User: How does a nanobody grip a mostly helical surface where greasy side chains lie among charged ones? The target is a bacterial plasmid stabilization protein.

Target sequence: MNFILSDEARDDLIDIQDYIALDSPRQAERVIDDIFTVFDKLAANPMIGHVREDLTSRPVRFFSVHSYLIIYNATSRPLSIVRILSGYRDIAVLLE

Starting nanobody: EVQLVESGGGLVQAGGSLRLSCVASGIITDKNVLAWYRQPPGNERDWVATIFLSVKTYADSVKGRFTVSRDNAKNTLYLQMNSLEPEDTATYYCWDQQRKIWGQGTLVTVSS

Here is the predicted structure of the unmutated complex.
């Protein structure tokens, strides 16, 4: 894999799938596929996301897909996926 | 304690096919991150394929030739290997990321 999922990112993906699947298993599959497609895109070009110093001092970048934020370490090789969080959550607290 | 046991390795001619199995002694689901790795003789263990949720991913060297799949009812992970080449010769291992366990390995030898 051109990227690695942290344990937290794996759990985030499970939660996303389970949440969406309550209404539509097919939509859950499509959203997860879209997120993984973005992981490949980020692994190929790590600098396309943006920094959010207002949210965290950690050396991570952010990239949106659907209503989720992918949080990743752009300098790690393989690329490290740190979290995948809803944009409405208190992301600063979750990244502490 | 869960164990993983690979089987299905053997000697095959180049261009041939094999199917590997990895049977878990515990429950596996789509929420397990399950992978195949291989260790060519005298080399390090290399990633081959991963299955997690609805997603299957492959190393570039095996894309289009290998297919990973899972049968949750049988607690079994599969690797279908087609169009085998001599460079596919290796010991193949299954890996469960959450449990951090490896199988014992199964040897695949591809002759020209």
């Amino acid at each position: 894999m051109n990227f690695i999922l942290s344990d937290e990112a794996r759990d985030d993906l499970i939660d996303i799938q389970d949440y969406i699947a309550l209404d539509s298993p097919r939509q859950a599959e499509r959203v997860i596929d879209d997120i993984f497609t973005v992981f490949d895109k980020l692994a190929a070009n790590p600098m396309i996301g943006h920094v959010r110093e207002d949210l965290t001092s950690r050396p991570v970048r952010f990239f949106s897909v659907h209503s989720y934020l992918i949080i990743y370490n752009a300098t790690s090789r393989p690329l490290s996926i740190v979290r995948i969080l809803s944009g409405y959550r208190d992301i600063a607290v979750l990244l502490e | 304690e869960v164990q993983l046991v690979e089987s299905g390795g053997g000697l095959v001619q180049a261009g041939g096919s094999l199917r590997l199995s990895c049977v878990a002694s515990g429950i596996i689901t789509d929420k397990n991150v399950l992978a195949w790795y291989r260790q060519p003789p005298g080399n390090e263990r290399d990633w081959v394929a991963t299955i997690f949720l609805s997603v299957k991913t492959y190393a570039d060297s095996v894309k289009g030739r290998f297919t990973v799949s899972r049968d949750n009812a049988k607690n079994t992970l599969y690797l279908q290997m087609n169009s085998l080449e001599p460079e596919d010769t290796a010991t193949y291992y299954c890996w469960d990321q959450q449990r951090k366990i490896w199988g014992q390995g199964t040897l695949v030898t591809v002759s020209s």

Expert: It has to cover the hydrophobic groups without leaving the nearby charges stranded away from water. At the start, binder F52, L53 and V55 in CDR2 lie over a patch made of target L5, L13, I14, I32 and F36. In CDR1 and CDR3, binder K31 pairs with target D18, while V33 and Q98 rest against target R10. Numbering runs sequentially along each chain, not by an antibody scheme. Nothing here is measured in a lab: structures and outcomes alike are computed predictions.

User: Every mutation is in the binder, and each mutant is compared with the working design, the best so far. Is K31R an improvement on the start?

Expert: Yes, a predicted improvement, and it becomes the working design. Like lysine, arginine lies against target I14 and forms a salt bridge with D18. The contacts are unchanged, though its broader charged tip may meet the carboxylate more comfortably.

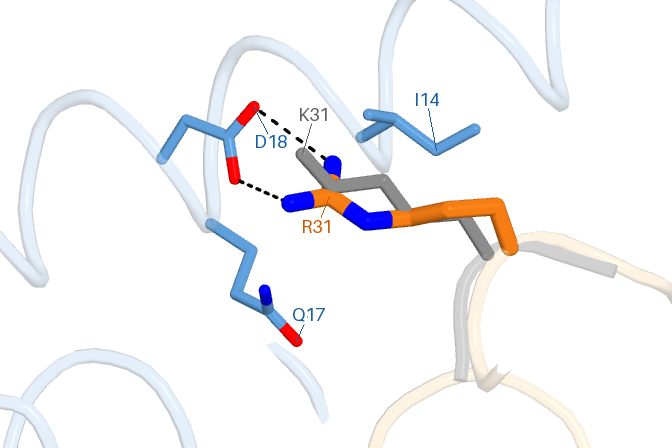
K31R near target I14, Q17 and D18, with the old side chain gray, the new one orange and target residues blue. Only one of the repeated predictions is pictured each time, with dashes for its possible hydrogen bonds; a bond that most other predictions lack is treated as absent in the text.

User: Give me a call on F52W: keep, cut or indifferent?

Expert: Cut; predicted binding worsens sharply. Phenylalanine sits among target L5, R10, L13, I14 and F36, whereas the tryptophan mutant has no reliable docked structure. The larger ring probably does not fit.

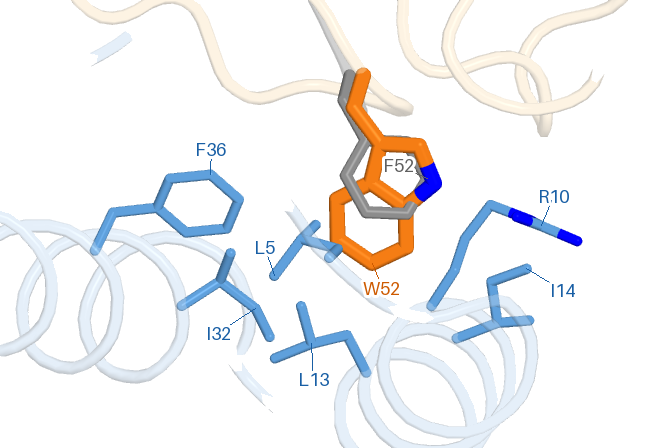
F52W with target L5, R10, L13, I14, I32 and F36.

User: My colleague thinks F52I binds more poorly than the working design. Is that true?

Expert: The prediction agrees with your colleague. Isoleucine still touches target R10 and F36 but loses L5, L13 and I14, and neighboring CDR2 contacts fall away too. A short, branched side chain seems unable to fill the ring's space, so F52 stays.

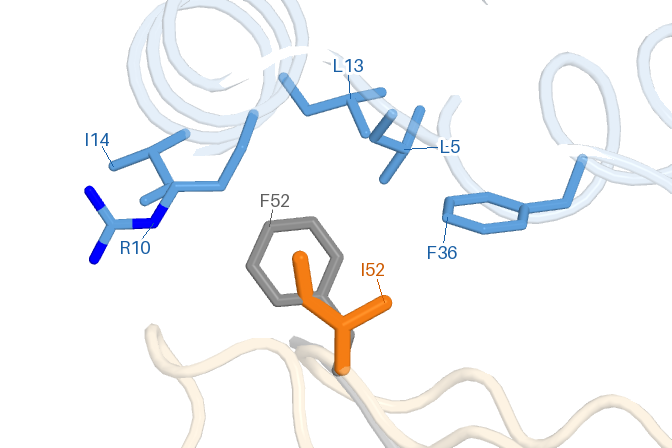
F52I with target L5, R10, L13, I14 and F36.

User: Does Q98N damage the interface?

Expert: No, it is predicted to benefit binding, and it joins the working design. Both amides rest against target R10, so the contacts do not explain the gain. Being one carbon shorter may place the amide better.

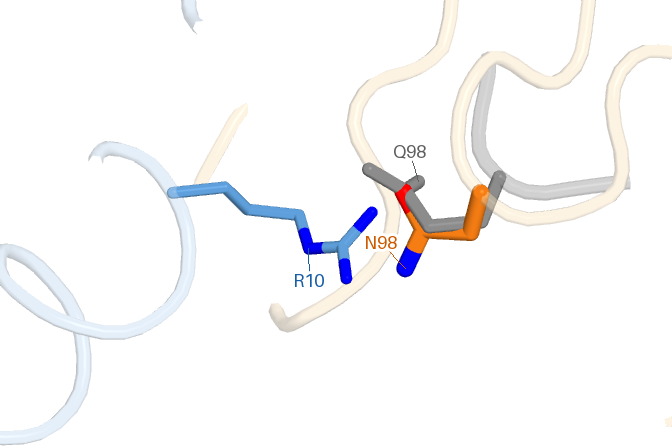
Q98N beside target R10.

User: In what direction, if any, does L53M move binding?

Expert: Downward, by prediction, so leucine stays. Methionine keeps target L13, Q17 and I32 and even adds I14. More contacts need not mean a better fit, and the flexible chain may cost more to hold in place.

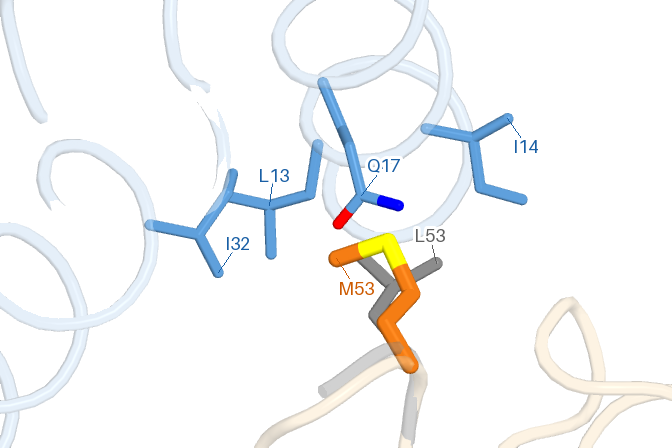
L53M with target L13, I14, Q17 and I32.

User: Does S54A retain less affinity than the working design?

Expert: No, its predicted affinity is about the same. Alanine touches target E29 just as serine does, which suggests the hydroxyl adds little. With no gain, S54 remains.

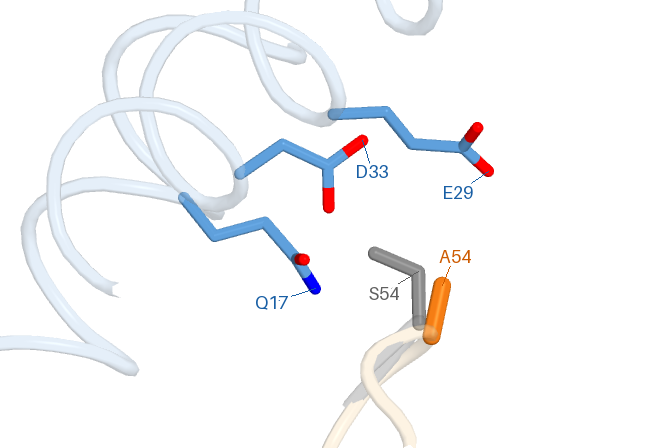
S54A near target Q17, E29 and D33.

User: Is R31S an improvement?

Expert: No, it is predicted to be a large step backward. Serine still touches target I14, but it is short and neutral, and the salt bridge to D18 disappears. That charge pair probably helps anchor CDR1, and R31 stays.

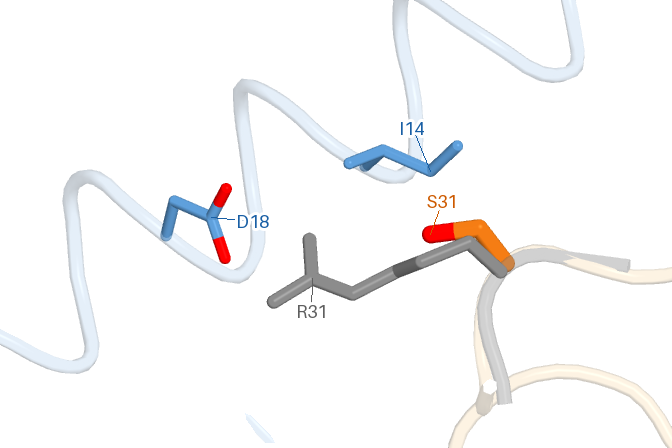
R31S with target I14 and D18.

User: Keep, cut or indifferent on F52D?

Expert: Cut; modelled binding is far worse. Aspartate forms a salt bridge with target R10 and touches F36, but gives up L5, L13 and I14. The nanobody shifts, and its R31 trades target D18 for D11. A new charge pair apparently cannot repay the loss of hydrophobic burial.

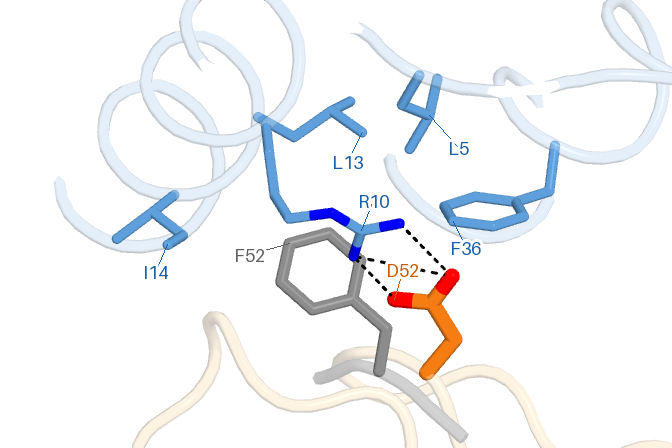
F52D with target L5, R10, L13, I14 and F36.

User: My colleague expects V33I, K56T and T57K together to weaken binding. What is your opinion?

Expert: This mutant is predicted to bind more strongly, and all three mutations carry forward. Binder I33 keeps target R10 and extends to L5. In CDR2, T57 only grazes target F36, whereas K57 lies along M1 and F36 and forms a salt bridge with D40. Position 56 has no lasting contact either way. The new contacts are plausible contributors, but no single mutation can take the credit.

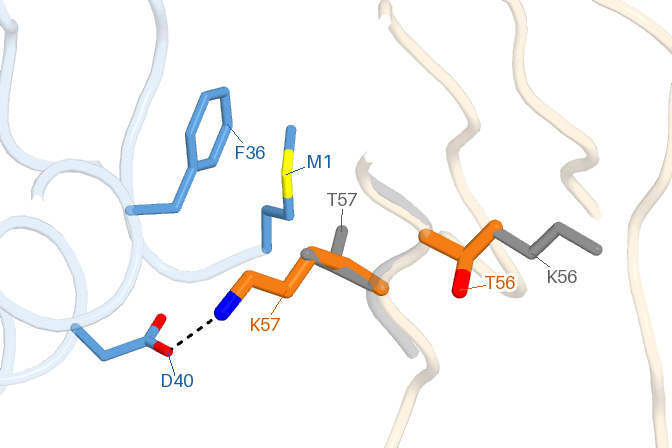
T57K and K56T near target M1, F36 and D40.

User: Does combining I33M, L53F and S54I damage the interface?

Expert: Yes, predicted binding suffers badly, and none is kept. The original residues touch target L5, R10, L13, Q17, E29 and I32 between them, but the mutant cannot be placed with confidence. Crowding from longer or bulkier side chains is possible, though the blame cannot be assigned.

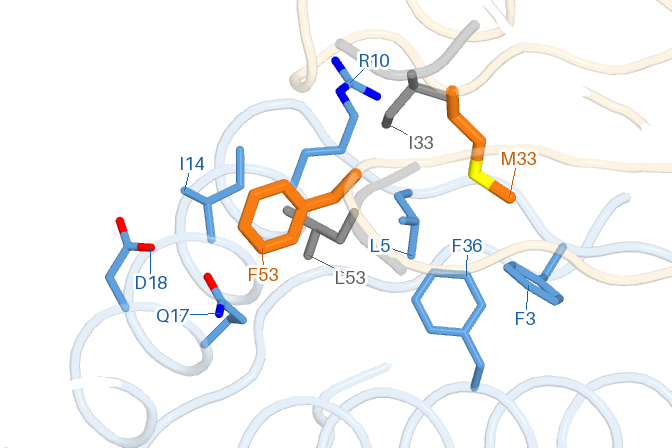
L53F and I33M with target F3, L5, R10, I14, Q17, D18 and F36.

User: Which way does K57W move binding?

Expert: Neither way; predicted binding stays about level, and K57 remains. Tryptophan gives up target M1 and the D40 salt bridge, keeps F36 and gains F3. Aromatic packing may make up for the lost charge pair.

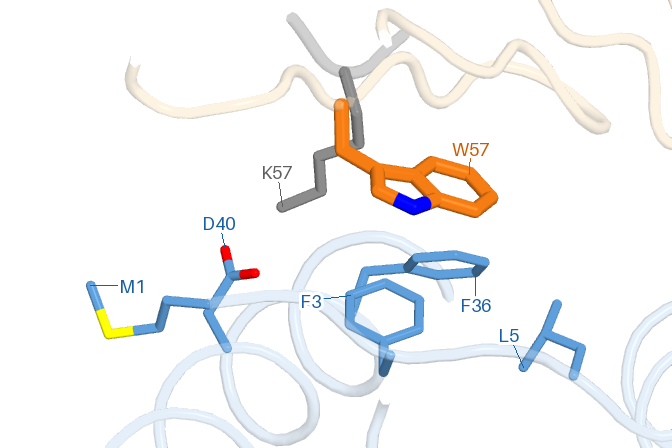
K57W with target M1, F3, L5, F36 and D40.

User: Does I33Q retain less affinity?

Expert: No, it is expected to retain about the same. Glutamine loses target L5 but hydrogen-bonds to R10, while binder Q97 loses its hydrogen bond to the target L5 backbone and N98 lets go of R10. Binder D30 gains a hydrogen bond to target Q17. The exchanges seem to balance, and I33 stays.

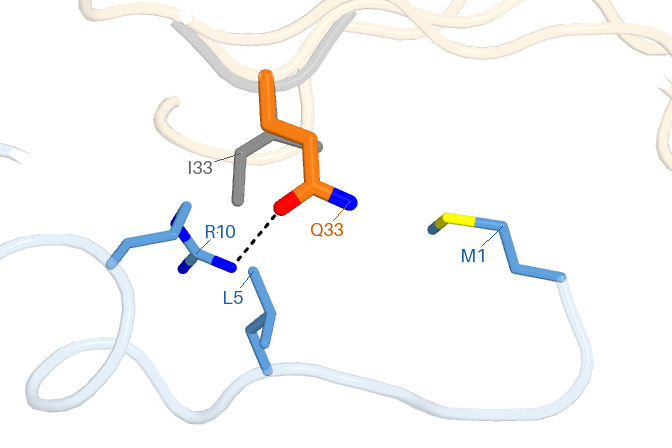
I33Q with target M1, L5 and R10.

User: Is L53Q an improvement over the working design?

Expert: No, the prediction is much worse. Glutamine hydrogen-bonds to target Q17 but abandons L13 and I32, and binder F52 slips off target L5 and R10. Leucine, which stays, probably both covers the hydrophobic patch and steadies the neighboring ring.

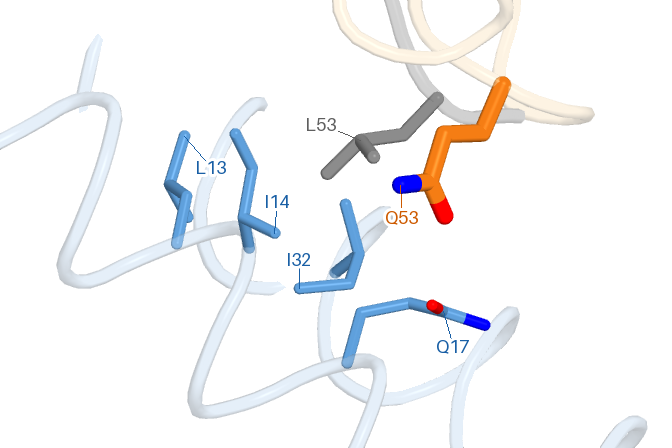
L53Q with target L13, I14, Q17 and I32.

User: What is your call on R31K, F52I and L53I together?

Expert: Cut; predicted binding falls steeply. Binder K31 touches target I14 without the D18 salt bridge, I52 reaches only L5 and F36, and I53 trades Q17 and I32 for I14. Binder K100 also loses a salt bridge to target D7. The first two substitutions each compare poorly on their own, so the share due to L53I is unknown.

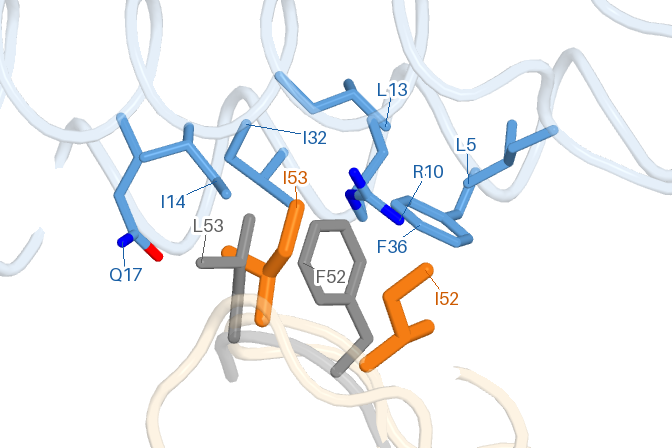
F52I and L53I with target L5, R10, L13, I14, Q17, I32 and F36.

User: Is my colleague right that I33G binds more poorly?

Expert: Yes, according to the prediction, so I33 remains. Glycine loses target L5 and R10, and binder Q97 and N98 lose contacts with those same residues. Glutamine disturbs these neighbors too but supplies its own contact with R10, which may be why it is tolerated and glycine is not.

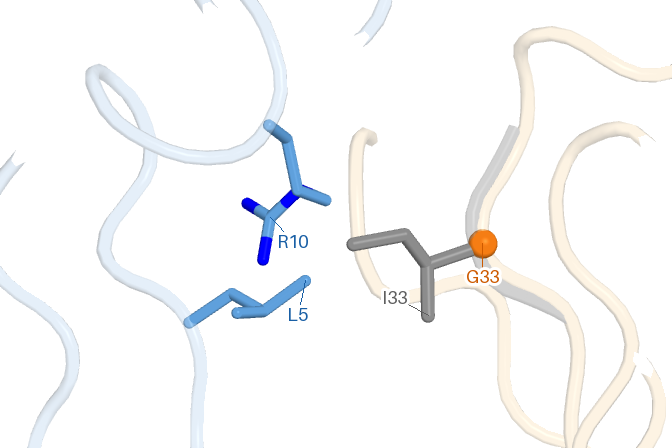
I33G with target L5 and R10.

User: Do L53H, K57L and N98D together harm the interface?

Expert: Yes, binding is expected to suffer, and the mutant is dropped. The nanobody shifts: its H53 leaves target L13 and I32 and hydrogen-bonds to D18, which binder R31 no longer pairs with. Binder L57 leaves target M1 and D40 for E29, I32 and D33, keeping F36. Binder D98 forms a salt bridge with target R10 where asparagine makes a hydrogen bond. The new arrangement seems poorer overall, but the individual effects cannot be separated.

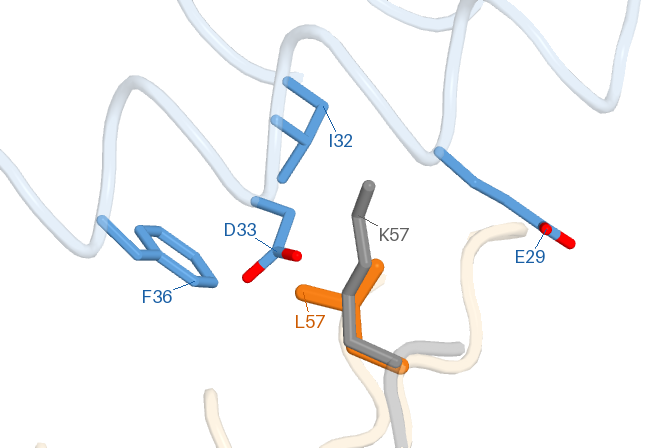
K57L near target E29, I32, D33 and F36, with the old binder overlaid on the new pose.

User: In what direction do R31L, S54R and K57M move binding?

Expert: Downward, as modelled, so none carries forward. Binder L31 keeps target I14 but cannot pair with D18, and M57 exchanges target M1 and D40 for F3 while keeping F36. Binder R54 gains a salt bridge with target E29. Losing D18 is a reasonable suspect given R31S, though this mutant does not isolate it.

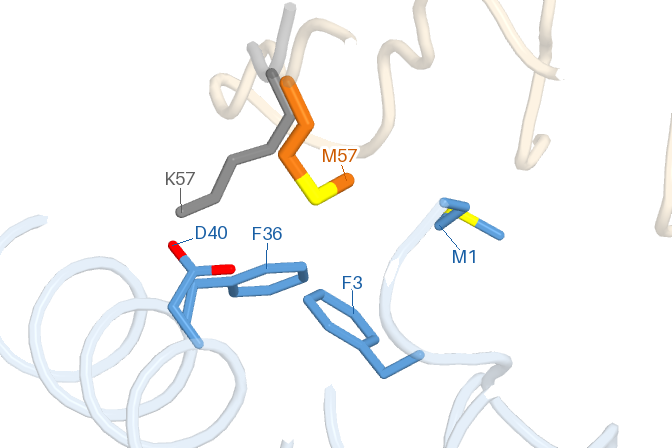
K57M with target M1, F3, F36 and D40.

User: Does Q97H retain less affinity?

Expert: Yes, it is predicted to retain less, and Q97 stays. This CDR3 glutamine hydrogen-bonds to the backbone of target L5, in a strand, whereas histidine only brushes that residue. The rigid ring probably cannot reach the same geometry. I33Q loses this bond without a net cost, so other contacts may be able to compensate.

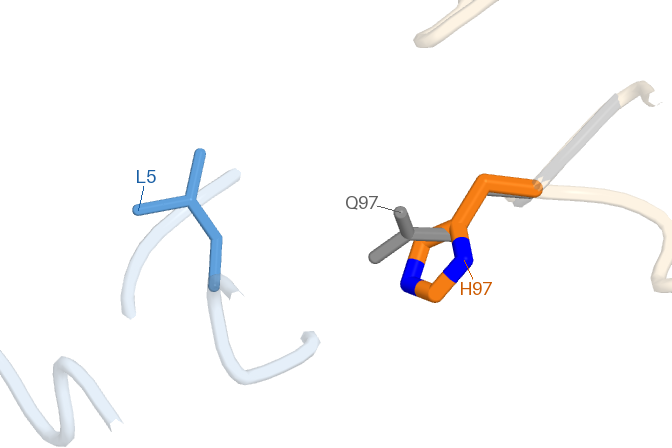
Q97H beside target L5.

User: Is F52W an improvement on the working design as it now stands?

Expert: No, it is again a large predicted step backward. The ring contacts with target L5, R10, L13, I14 and F36 give way to a complex with no dependable placement. The mutations gained since the earlier attempt apparently make no room for tryptophan.

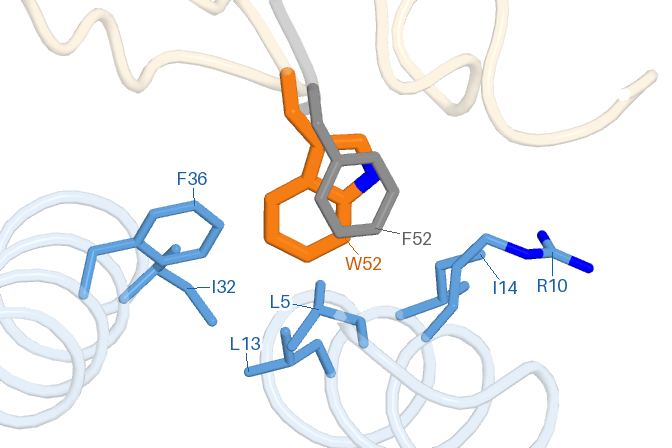
F52W with target L5, R10, L13, I14, I32 and F36.

User: Which design is best overall, and what does this target want from a binder?

Expert: The best carries K31R, V33I, K56T, T57K and Q98N. It is predicted to bind far better than the start, with a confidently modelled interface.

Final sequence: EVQLVESGGGLVQAGGSLRLSCVASGIITDRNILAWYRQPPGNERDWVATIFLSVTKYADSVKGRFTVSRDNAKNTLYLQMNSLEPEDTATYYCWDQNRKIWGQGTLVTVSS

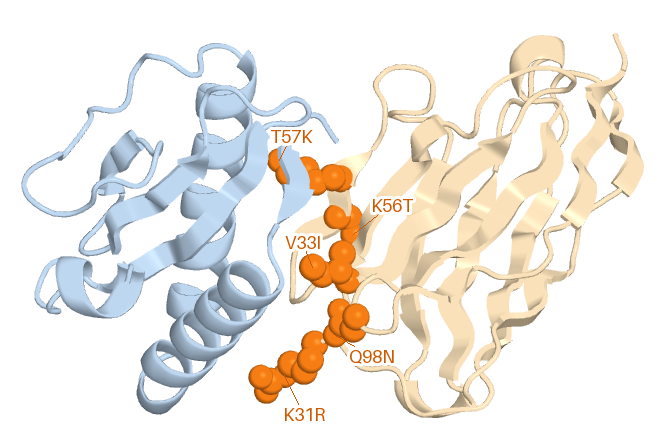
The final complex, with the target pale blue, the binder pale orange and side chains that differ from the start as orange spheres.

The predictions favor a closely fitted hydrophobic center: phenylalanine at binder position 52, among target L5, R10, L13, I14 and F36, and leucine at 53, over L13, Q17 and I32. Around it they favor arginine at 31 to pair with target D18, asparagine at 98 against target R10, and glutamine at 97 to meet the target L5 backbone. The final model also pairs binder K100 with target D7 and rests framework W47 on target M1, though neither binder residue is varied.

Other positions allow more choice. Binder 33 needs a side chain that reaches target R10, with isoleucine and glutamine comparable. Binder 57 can use lysine toward target D40 or tryptophan against F3 and F36, and 54 accepts serine or alanine.

The predictions argue against enlarging, shrinking or charging F52, replacing L53 with a polar or more flexible side chain, removing the positive charge at 31, and leaving 33 without a side chain. Above all, they disfavor gaining a hydrogen bond or salt bridge at the expense of packing in the hydrophobic center.